Mutations in an antibody Fv designed against a CSN8/PSMD8/EIF3K domain-containing protein

The target was a CSN8/PSMD8/EIF3K domain-containing protein from Endopterygota.

Target sequence: MAEAMKQTVGSMLKGIERYNPDNLPTLERYVEVQSRENSYDLEANLAVLKLYQFNPLSFNIDITCQILLKALTNLPHTDFILCKCLLYDKQKKSKEI

Starting Fv, numbered sequentially along each chain: VH: EVKLHQSGAELVNPGASVKISCKAPGYTSNYNPMEWVKQRPGHGLEWIGEIIPAFGYTNYNEKFKDKATFTADTSSNTAYMQLSSLTSDDSAVYYCAKATIRYWGQGTTVTVSS VL: DIELTQSPSSMYASLGERVTITCKASQDIGARLNWFQQKPGKSPKTLIYHASQLMDGVPSRFSGSGSGQDYSLIISSLEFEDMGIYYCLQYYKLPWTFGGGTKLELK

The predicted pose of the binder on its target:
Amino acid sequence: MAEAMKQTVGSMLKGIERYNPDNLPTLERYVEVQSRENSYDLEANLAVLKLYQFNPLSFNIDITCQILLKALTNLPHTDFILCKCLLYDKQKKSKEI
Amino acid sequence: EVKLHQSGAELVNPGASVKISCKAPGYTSNYNPMEWVKQRPGHGLEWIGEIIPAFGYTNYNEKFKDKATFTADTSSNTAYMQLSSLTSDDSAVYYCAKATIRYWGQGTTVTVSS
Amino acid sequence: DIELTQSPSSMYASLGERVTITCKASQDIGARLNWFQQKPGKSPKTLIYHASQLMDGVPSRFSGSGSGQDYSLIISSLEFEDMGIYYCLQYYKLPWTFGGGTKLELK
Repeated sequence: MAEAMKQTVGSMLKGIERYNPDNLPTLERYVEVQSRENSYDLEANLAVLKLYQFNPLSFNIDITCQILLKALTNLPHTDFILCKCLLYDKQKKSKEI
Repeated sequence: EVKLHQSGAELVNPGASVKISCKAPGYTSNYNPMEWVKQRPGHGLEWIGEIIPAFGYTNYNEKFKDKATFTADTSSNTAYMQLSSLTSDDSAVYYCAKATIRYWGQGTTVTVSS
Repeated sequence: DIELTQSPSSMYASLGERVTITCKASQDIGARLNWFQQKPGKSPKTLIYHASQLMDGVPSRFSGSGSGQDYSLIISSLEFEDMGIYYCLQYYKLPWTFGGGTKLELK
């Protein structure tokens, strides 16, 4: 499943559909598939975090945790730093309350 | 505004199968899920499951996994739900919905005769 | 599965009255909640998405609020056309689940 989804997700992310928040459920399903099938797609996972950044009401802590854990368990460590940078901007805004 | 058009009402015998169609406008994305929902007379709403047409990826509510089968034809922007082994409990109105259940079809009434 | 409990199950209200309908989730659902209105013989109509966002074409007398487990639909001044059944839906965790509904009737 993960391999078949990767090609179609890659095509989606190359076009304007990468900005469409209605595709968040699809990308979130793909994050969960990566966890179950022990696969890793950083580009797709970063797209989820970018959509949360632009659509803060859609933030999902459980999906975010799955993305971070995958980045930590896969090389290179720069993947986790990239994910953390996207979350830092979100956390900074929420902590000002 | 997304207008979803479903196939017409069905009167069927117990034990038969029925296939309901849901056509989305050509401008709608096949990358997000089409949802299917059941409403029995006097009952609430139940989520049956979903299909992501571009992927053929399906998720079924465990309650309906042996009852419903989803397919899609991306060239016609049409999703299908087949209900098998029909019983009186399957008599209901069935809806398709899009964009995380923000847009609803008009509903398809299925009546299973005795 | 995440349970949604709507309160009240039915109610009567007068024209011009402020109406509040609640939906309580069995766990935090991160504001991933929609509100629907259904009139007899019609398909549901979405009023609110993301707990608080008004759908286009929905009158401004409708509003949604809440976070975590506790959500409300508010009609600031009830009109005749607002009678029907109101449902909430969570889309935080599969399977998606609906509230049991709130039937709103005019006095």

All structures and effects on binding were computational predictions rather than measurements.

1. Heavy-chain Tyr57Trp replaced a CDR-H2 tyrosine that lay against target Met1, Met5 and Arg29. The variant was a better predicted binder and became the parent sequence. Tryptophan kept Met5 and Arg29 and exchanged Met1 for Tyr30, suggesting that its broader ring suited this largely nonpolar helical surface.

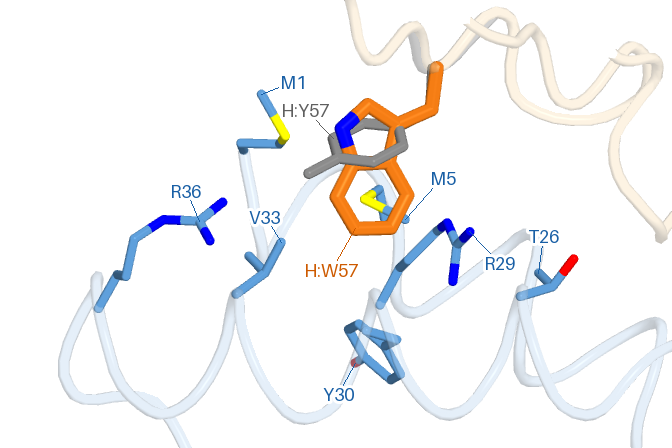
Heavy-chain Tyr57Trp, with the old side chain gray, the new one orange and target residues, including Met1, Met5, Arg29 and Tyr30, blue. Dashes in these pictures mark polar contacts in a single prediction; some don't hold up in repeat predictions, and the text doesn't count them.

2. In CDR-L3, light-chain Leu94Phe enlarged a residue that rested on target Arg29. The mutation was predicted to be tolerated, without benefit, and was not retained. Phenylalanine also met Arg29. New hydrogen bonds to the target backbone elsewhere may have offset losses, including the salt bridge from light-chain Arg32 to target Glu28.

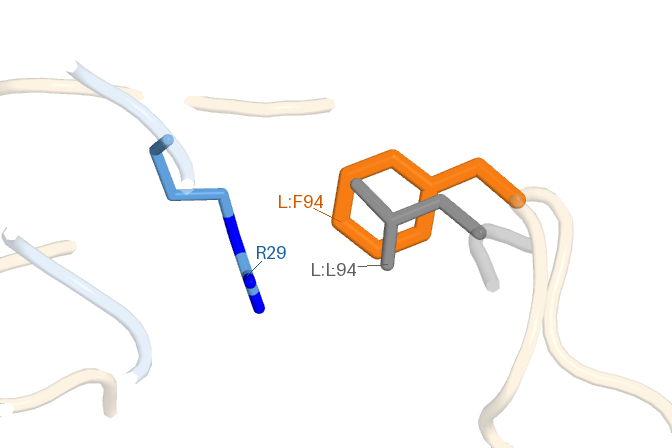
Light-chain Leu94Phe beside target Arg29.

3. Light-chain Leu94Trp put a still larger ring in place of the same leucine beside target Arg29. By the model, this variant was less likely to bind, and leucine stayed. The contacts changed just as they had with phenylalanine, so they did not explain the difference; tryptophan may have been too bulky.

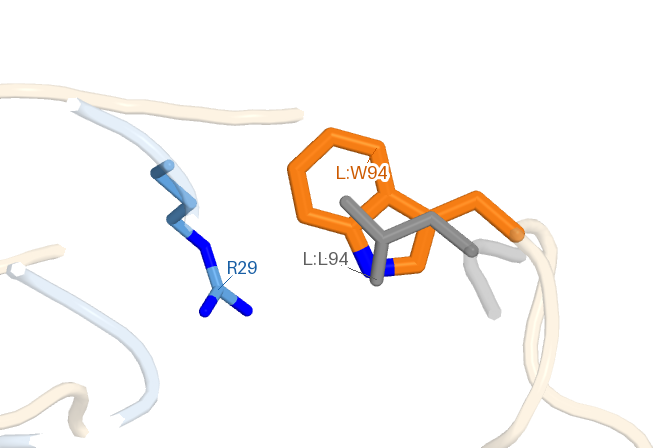
Light-chain Leu94Trp beside target Arg29.

4. Heavy-chain Tyr31Ser/Phe55Met was combined with light-chain Lys93Gly. Tyr31 (CDR-H1) had touched target Met12 and Glu17 and made a backbone hydrogen bond to Thr26. Phe55 (CDR-H2) had covered target Thr8, Val9 and Thr26, and Lys93 (CDR-L3) had formed a salt bridge with target Asp62. The combination was predicted to be severely damaging and was discarded. Ser31 kept only Met12, Met55 touched target Met5 and Thr8, and Gly93 made no stable contact. Neighbouring CDR-H1 contacts also disappeared, but this trial alone could not apportion the loss.

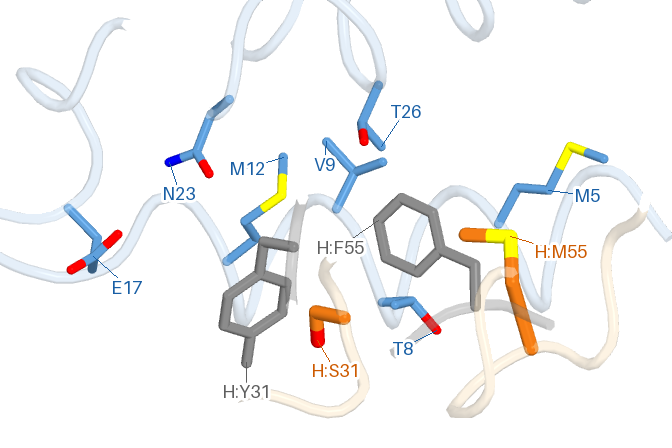
Heavy-chain Tyr31Ser/Phe55Met with target Met5, Thr8, Val9, Met12, Glu17 and Thr26.

5. Heavy-chain Asn32Asp accompanied light-chain Gln53Lys/Leu94Asp. Asn32 (CDR-H1) had lain against target Asp22 and hydrogen-bonded to Asn23, while Gln53 (CDR-L2) and Leu94 had touched target Leu57 and Arg29, respectively. A far poorer predicted binder resulted, and the parent sequence stood. The variant could not be placed reliably on the target, so repulsion between the new Asp32 and target Asp22 remained conjecture.

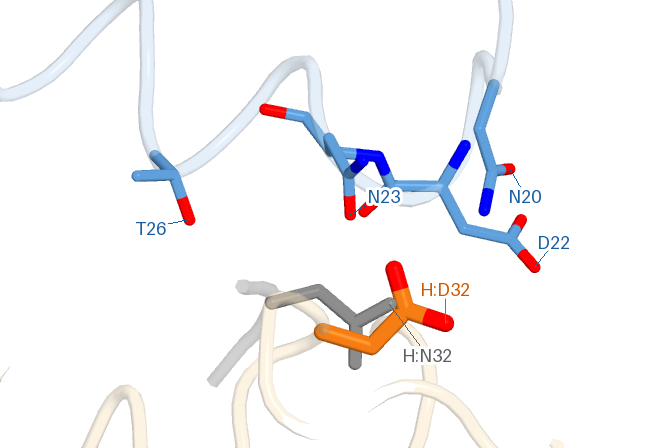
Heavy-chain Asn32Asp, superimposed on the parent pose, near target Asp22 and Asn23.

6. Heavy-chain Tyr31Ser was next made alone, replacing the ring beside target Met12 and Glu17. The model rated it much less likely to bind, and tyrosine was kept. Serine preserved only the backbone hydrogen bond to target Thr26, while heavy-chain Ser29 and Asn32 lost their hydrogen bonds to target Glu17 and Asn23. The ring probably both covered the target surface and positioned the surrounding loop.

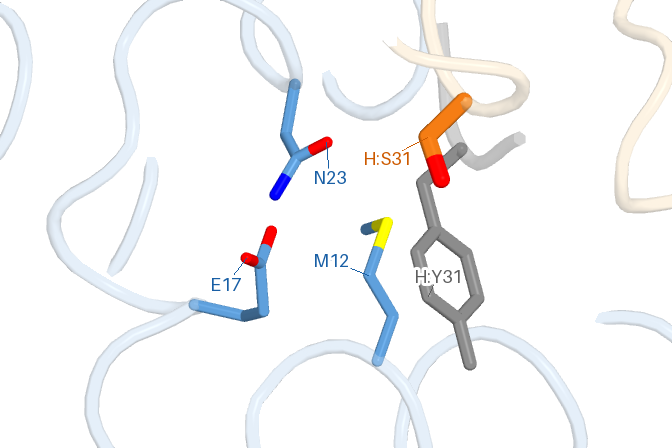
Heavy-chain Tyr31Ser with target Met12, Glu17 and Asn23.

7. Heavy-chain Tyr31Ser/Asn32Tyr altered the residues facing target Met12, Glu17, Asp22 and Asn23, while light-chain Gln53Tyr changed a neighbour of target Leu57. Predicted to be strongly damaging, the set was dropped. Tyr32 lay against target Asp22 and Pro25 without bonding to Asn23, Tyr53 kept Leu57, and Ser31 held only its backbone bond. The added rings apparently could not make up for the one removed.

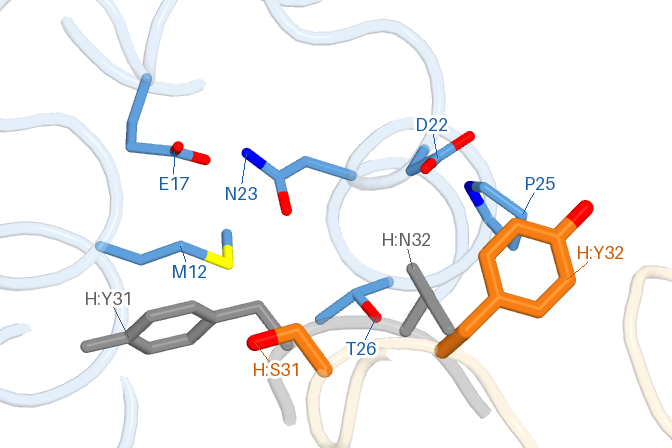
Heavy-chain Tyr31Ser/Asn32Tyr with target Met12, Glu17, Asp22, Asn23 and Pro25.

8. Heavy-chain Phe55Met was tested alone, replacing the ring over target Thr8, Val9 and Thr26. It was predicted to be advantageous and joined Tyr57Trp in the parent sequence. Methionine kept those contacts and reached target Met12; a flexible side chain may have fitted against these helices more easily than a rigid ring. The accompanying mutations in trial 4 had evidently masked this benefit.

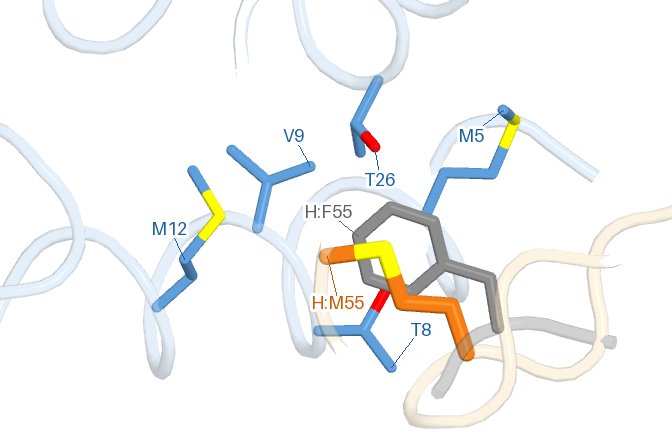
Heavy-chain Phe55Met with target Thr8, Val9, Met12 and Thr26.

9. Heavy-chain Asn32Asp/Trp57Gln was paired with light-chain Arg32Leu. Asn32 had engaged target Asp22 and Asn23, and Trp57 now lay against target Met5, Val9, Thr26 and Tyr30. Arg32 (CDR-L1) had paired with target Glu28, bonded to the Ser58 backbone and touched Asn60. This variant was far less likely to bind, by the model, and was set aside. No reliable pose emerged, as in trial 5; the shared Asn32Asp was a plausible but unisolated cause.

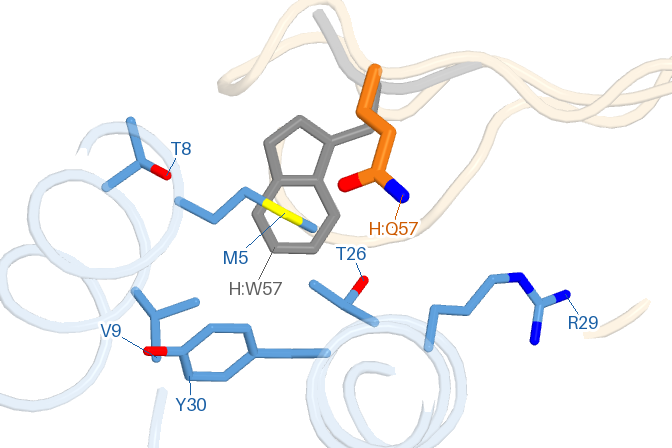
Heavy-chain Trp57Gln, superimposed on the parent pose, near target Met5, Val9, Thr26 and Tyr30.

10. Heavy-chain Asn32His exchanged the amide beside target Asp22 and Asn23 for an imidazole. The result was a poorer predicted binder, so asparagine remained. Histidine kept both partners and added a hydrogen bond to the Asp22 backbone, but heavy-chain Ser29 and Tyr31 lost target Glu17, and light-chain Gln53 lost target Leu57. Accommodating the ring may have displaced other parts of the interface.

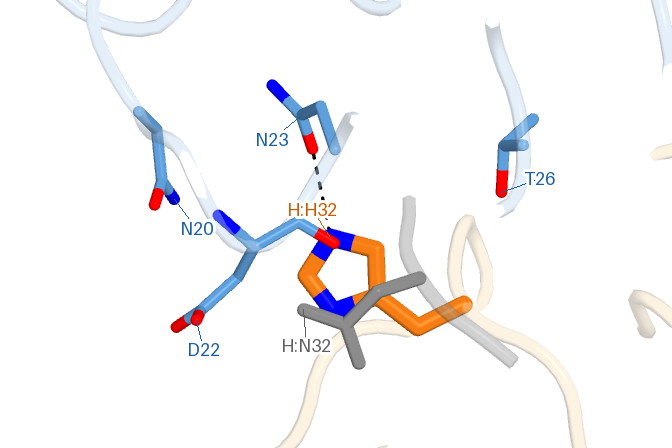
Heavy-chain Asn32His with target Asn20, Asp22, Asn23 and Thr26.

11. Light-chain Arg32His/Tyr92Trp/Trp96Gln altered CDR-L1 and CDR-L3 together. Arg32 had engaged target Glu28, Ser58 and Asn60, Tyr92 had hydrogen-bonded to target Asp62, and Trp96 had only grazed target Arg29. By the model, the variant was more likely to bind, and it became the parent sequence. His32 lay against Ser58 and bonded to its backbone, Trp92 covered target Asn60 and Ile61, and Gln96 made no persistent contact. Light-chain His50 also reached target Leu57, and light-chain Lys93 regained its salt bridge to Asp62. A closer fit along this stretch probably outweighed the lost Glu28 salt bridge, although no single mutation could be credited.

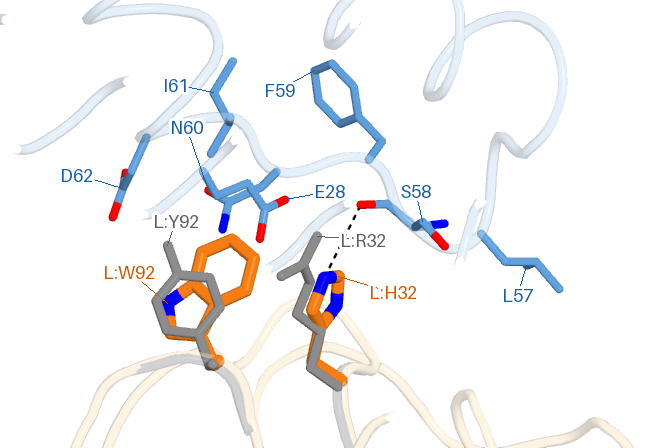
Light-chain Arg32His/Tyr92Trp with target Glu28 and Leu57 to Asp62.

12. In CDR-H1, heavy-chain Pro33Leu replaced a proline that sat against target Pro25. The mutation was predicted to be damaging and was not adopted. Leucine still touched Pro25, but heavy-chain Met55 left target Val9, Met12 and Thr26 for Met5. Proline's compact, rigid ring may have helped set the position of the heavy chain on the target.

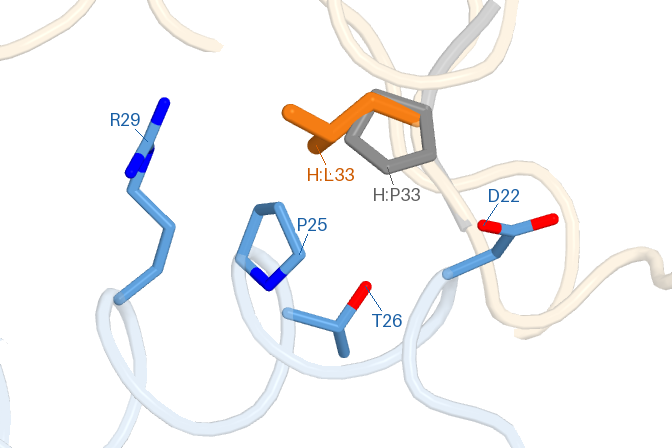
Heavy-chain Pro33Leu with target Asp22, Pro25, Thr26 and Arg29.

13. Heavy-chain Met55Ser shortened the side chain spanning target Thr8, Val9, Met12 and Thr26. Predicted binding was essentially unchanged, and methionine stayed. Serine touched target Met5 and Thr8 and made a backbone hydrogen bond to Thr8. Heavy-chain Tyr31 and Ile52 gained contacts as Trp57 lost others. Methionine's earlier advantage may therefore have owed more to removing phenylalanine than to reaching Met12.

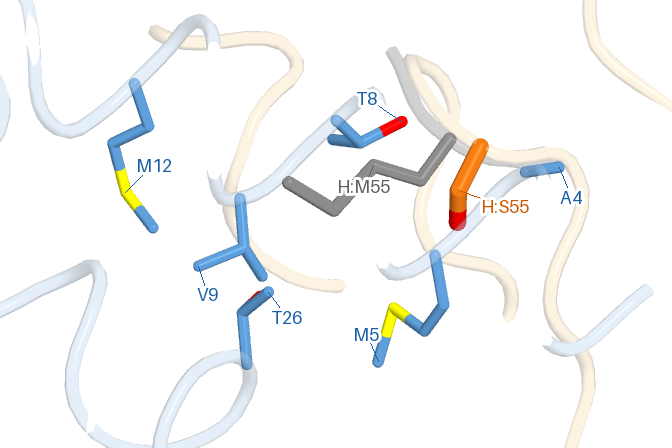
Heavy-chain Met55Ser with target Met5, Thr8, Val9, Met12 and Thr26.

14. Heavy-chain Ala99His enlarged a CDR-H3 residue that scarcely reached target Asp22. The model found the variant about as likely to bind as the parent sequence, which was retained. Histidine rested against Asp22 without altering other contacts, suggesting that there was room here but little to gain by filling it.

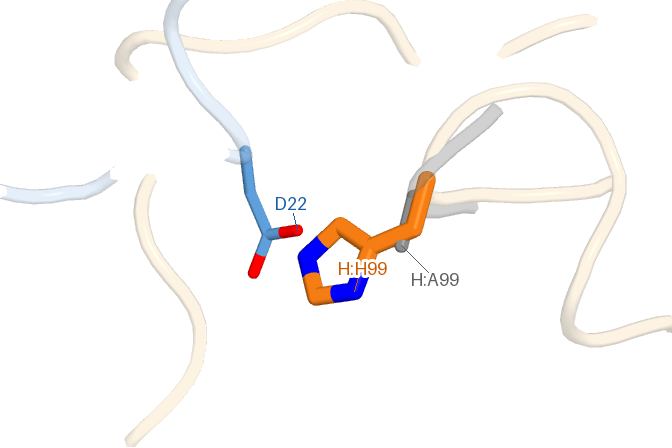
Heavy-chain Ala99His beside target Asp22.

15. Heavy-chain Ser29Tyr/Asn32Lys/Trp57Val spanned CDR-H1 and CDR-H2. Ser29 had hydrogen-bonded to target Glu17 and Asn23, Asn32 had engaged target Asp22 and Asn23, and Trp57 had covered target Met5, Val9, Thr26 and Tyr30. The variant was a much poorer predicted binder and was rejected. Tyr29 found no stable partner, Lys32 touched Asp22 without forming a salt bridge, and Val57 only brushed Met5. Lost hydrogen bonds and lost nonpolar packing probably both contributed.

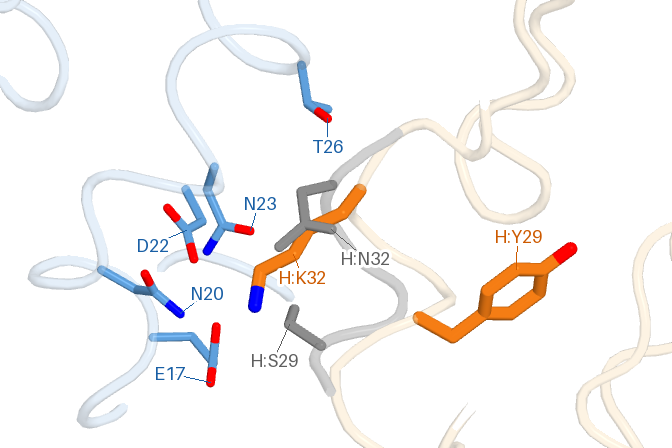
Heavy-chain Ser29Tyr/Asn32Lys with target Glu17, Asp22 and Asn23.

The best design overall came from trial 11 and carried heavy-chain Phe55Met/Tyr57Trp and light-chain Arg32His/Tyr92Trp/Trp96Gln. It was a far better predicted binder than the starting Fv, and its interface was modelled with confidence.

Final sequence: VH: EVKLHQSGAELVNPGASVKISCKAPGYTSNYNPMEWVKQRPGHGLEWIGEIIPAMGWTNYNEKFKDKATFTADTSSNTAYMQLSSLTSDDSAVYYCAKATIRYWGQGTTVTVSS VL: DIELTQSPSSMYASLGERVTITCKASQDIGAHLNWFQQKPGKSPKTLIYHASQLMDGVPSRFSGSGSGQDYSLIISSLEFEDMGIYYCLQYWKLPQTFGGGTKLELK

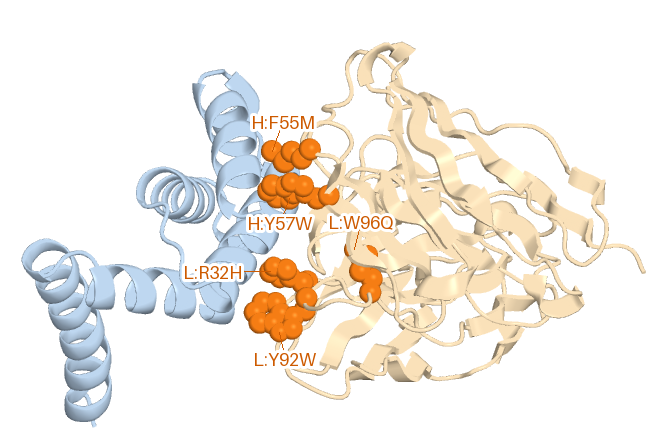
The final complex, with the target pale blue, the binder pale orange and the mutated side chains as orange spheres.

In the heavy chain, the predictions favored a tyrosine at position 31 against target Met12 and Glu17, flanked by small polar residues at 29 and 32 that bonded to target Asn23, and a proline at 33. They preferred a large aromatic residue at 57, over target Met5 and Tyr30, but methionine or serine rather than phenylalanine at 55. Heavy-chain Glu50 and Arg102 formed modelled salt bridges with target Arg29 and Asp22, although neither was varied.

In the light chain, the predictions favored His32, Trp92 and Gln96 as a set, with His32, His50, Gln53, Trp92 and Lys93 lining the target from Leu57 to Asp62. Leucine or phenylalanine suited light-chain position 94. The predictions argued against tryptophan there and, in the heavy chain, against serine at 31, histidine at 32 and leucine at 33. Charged residues at heavy-chain 32 and smaller ones at 57 also appeared best avoided, though they were tried only in combination.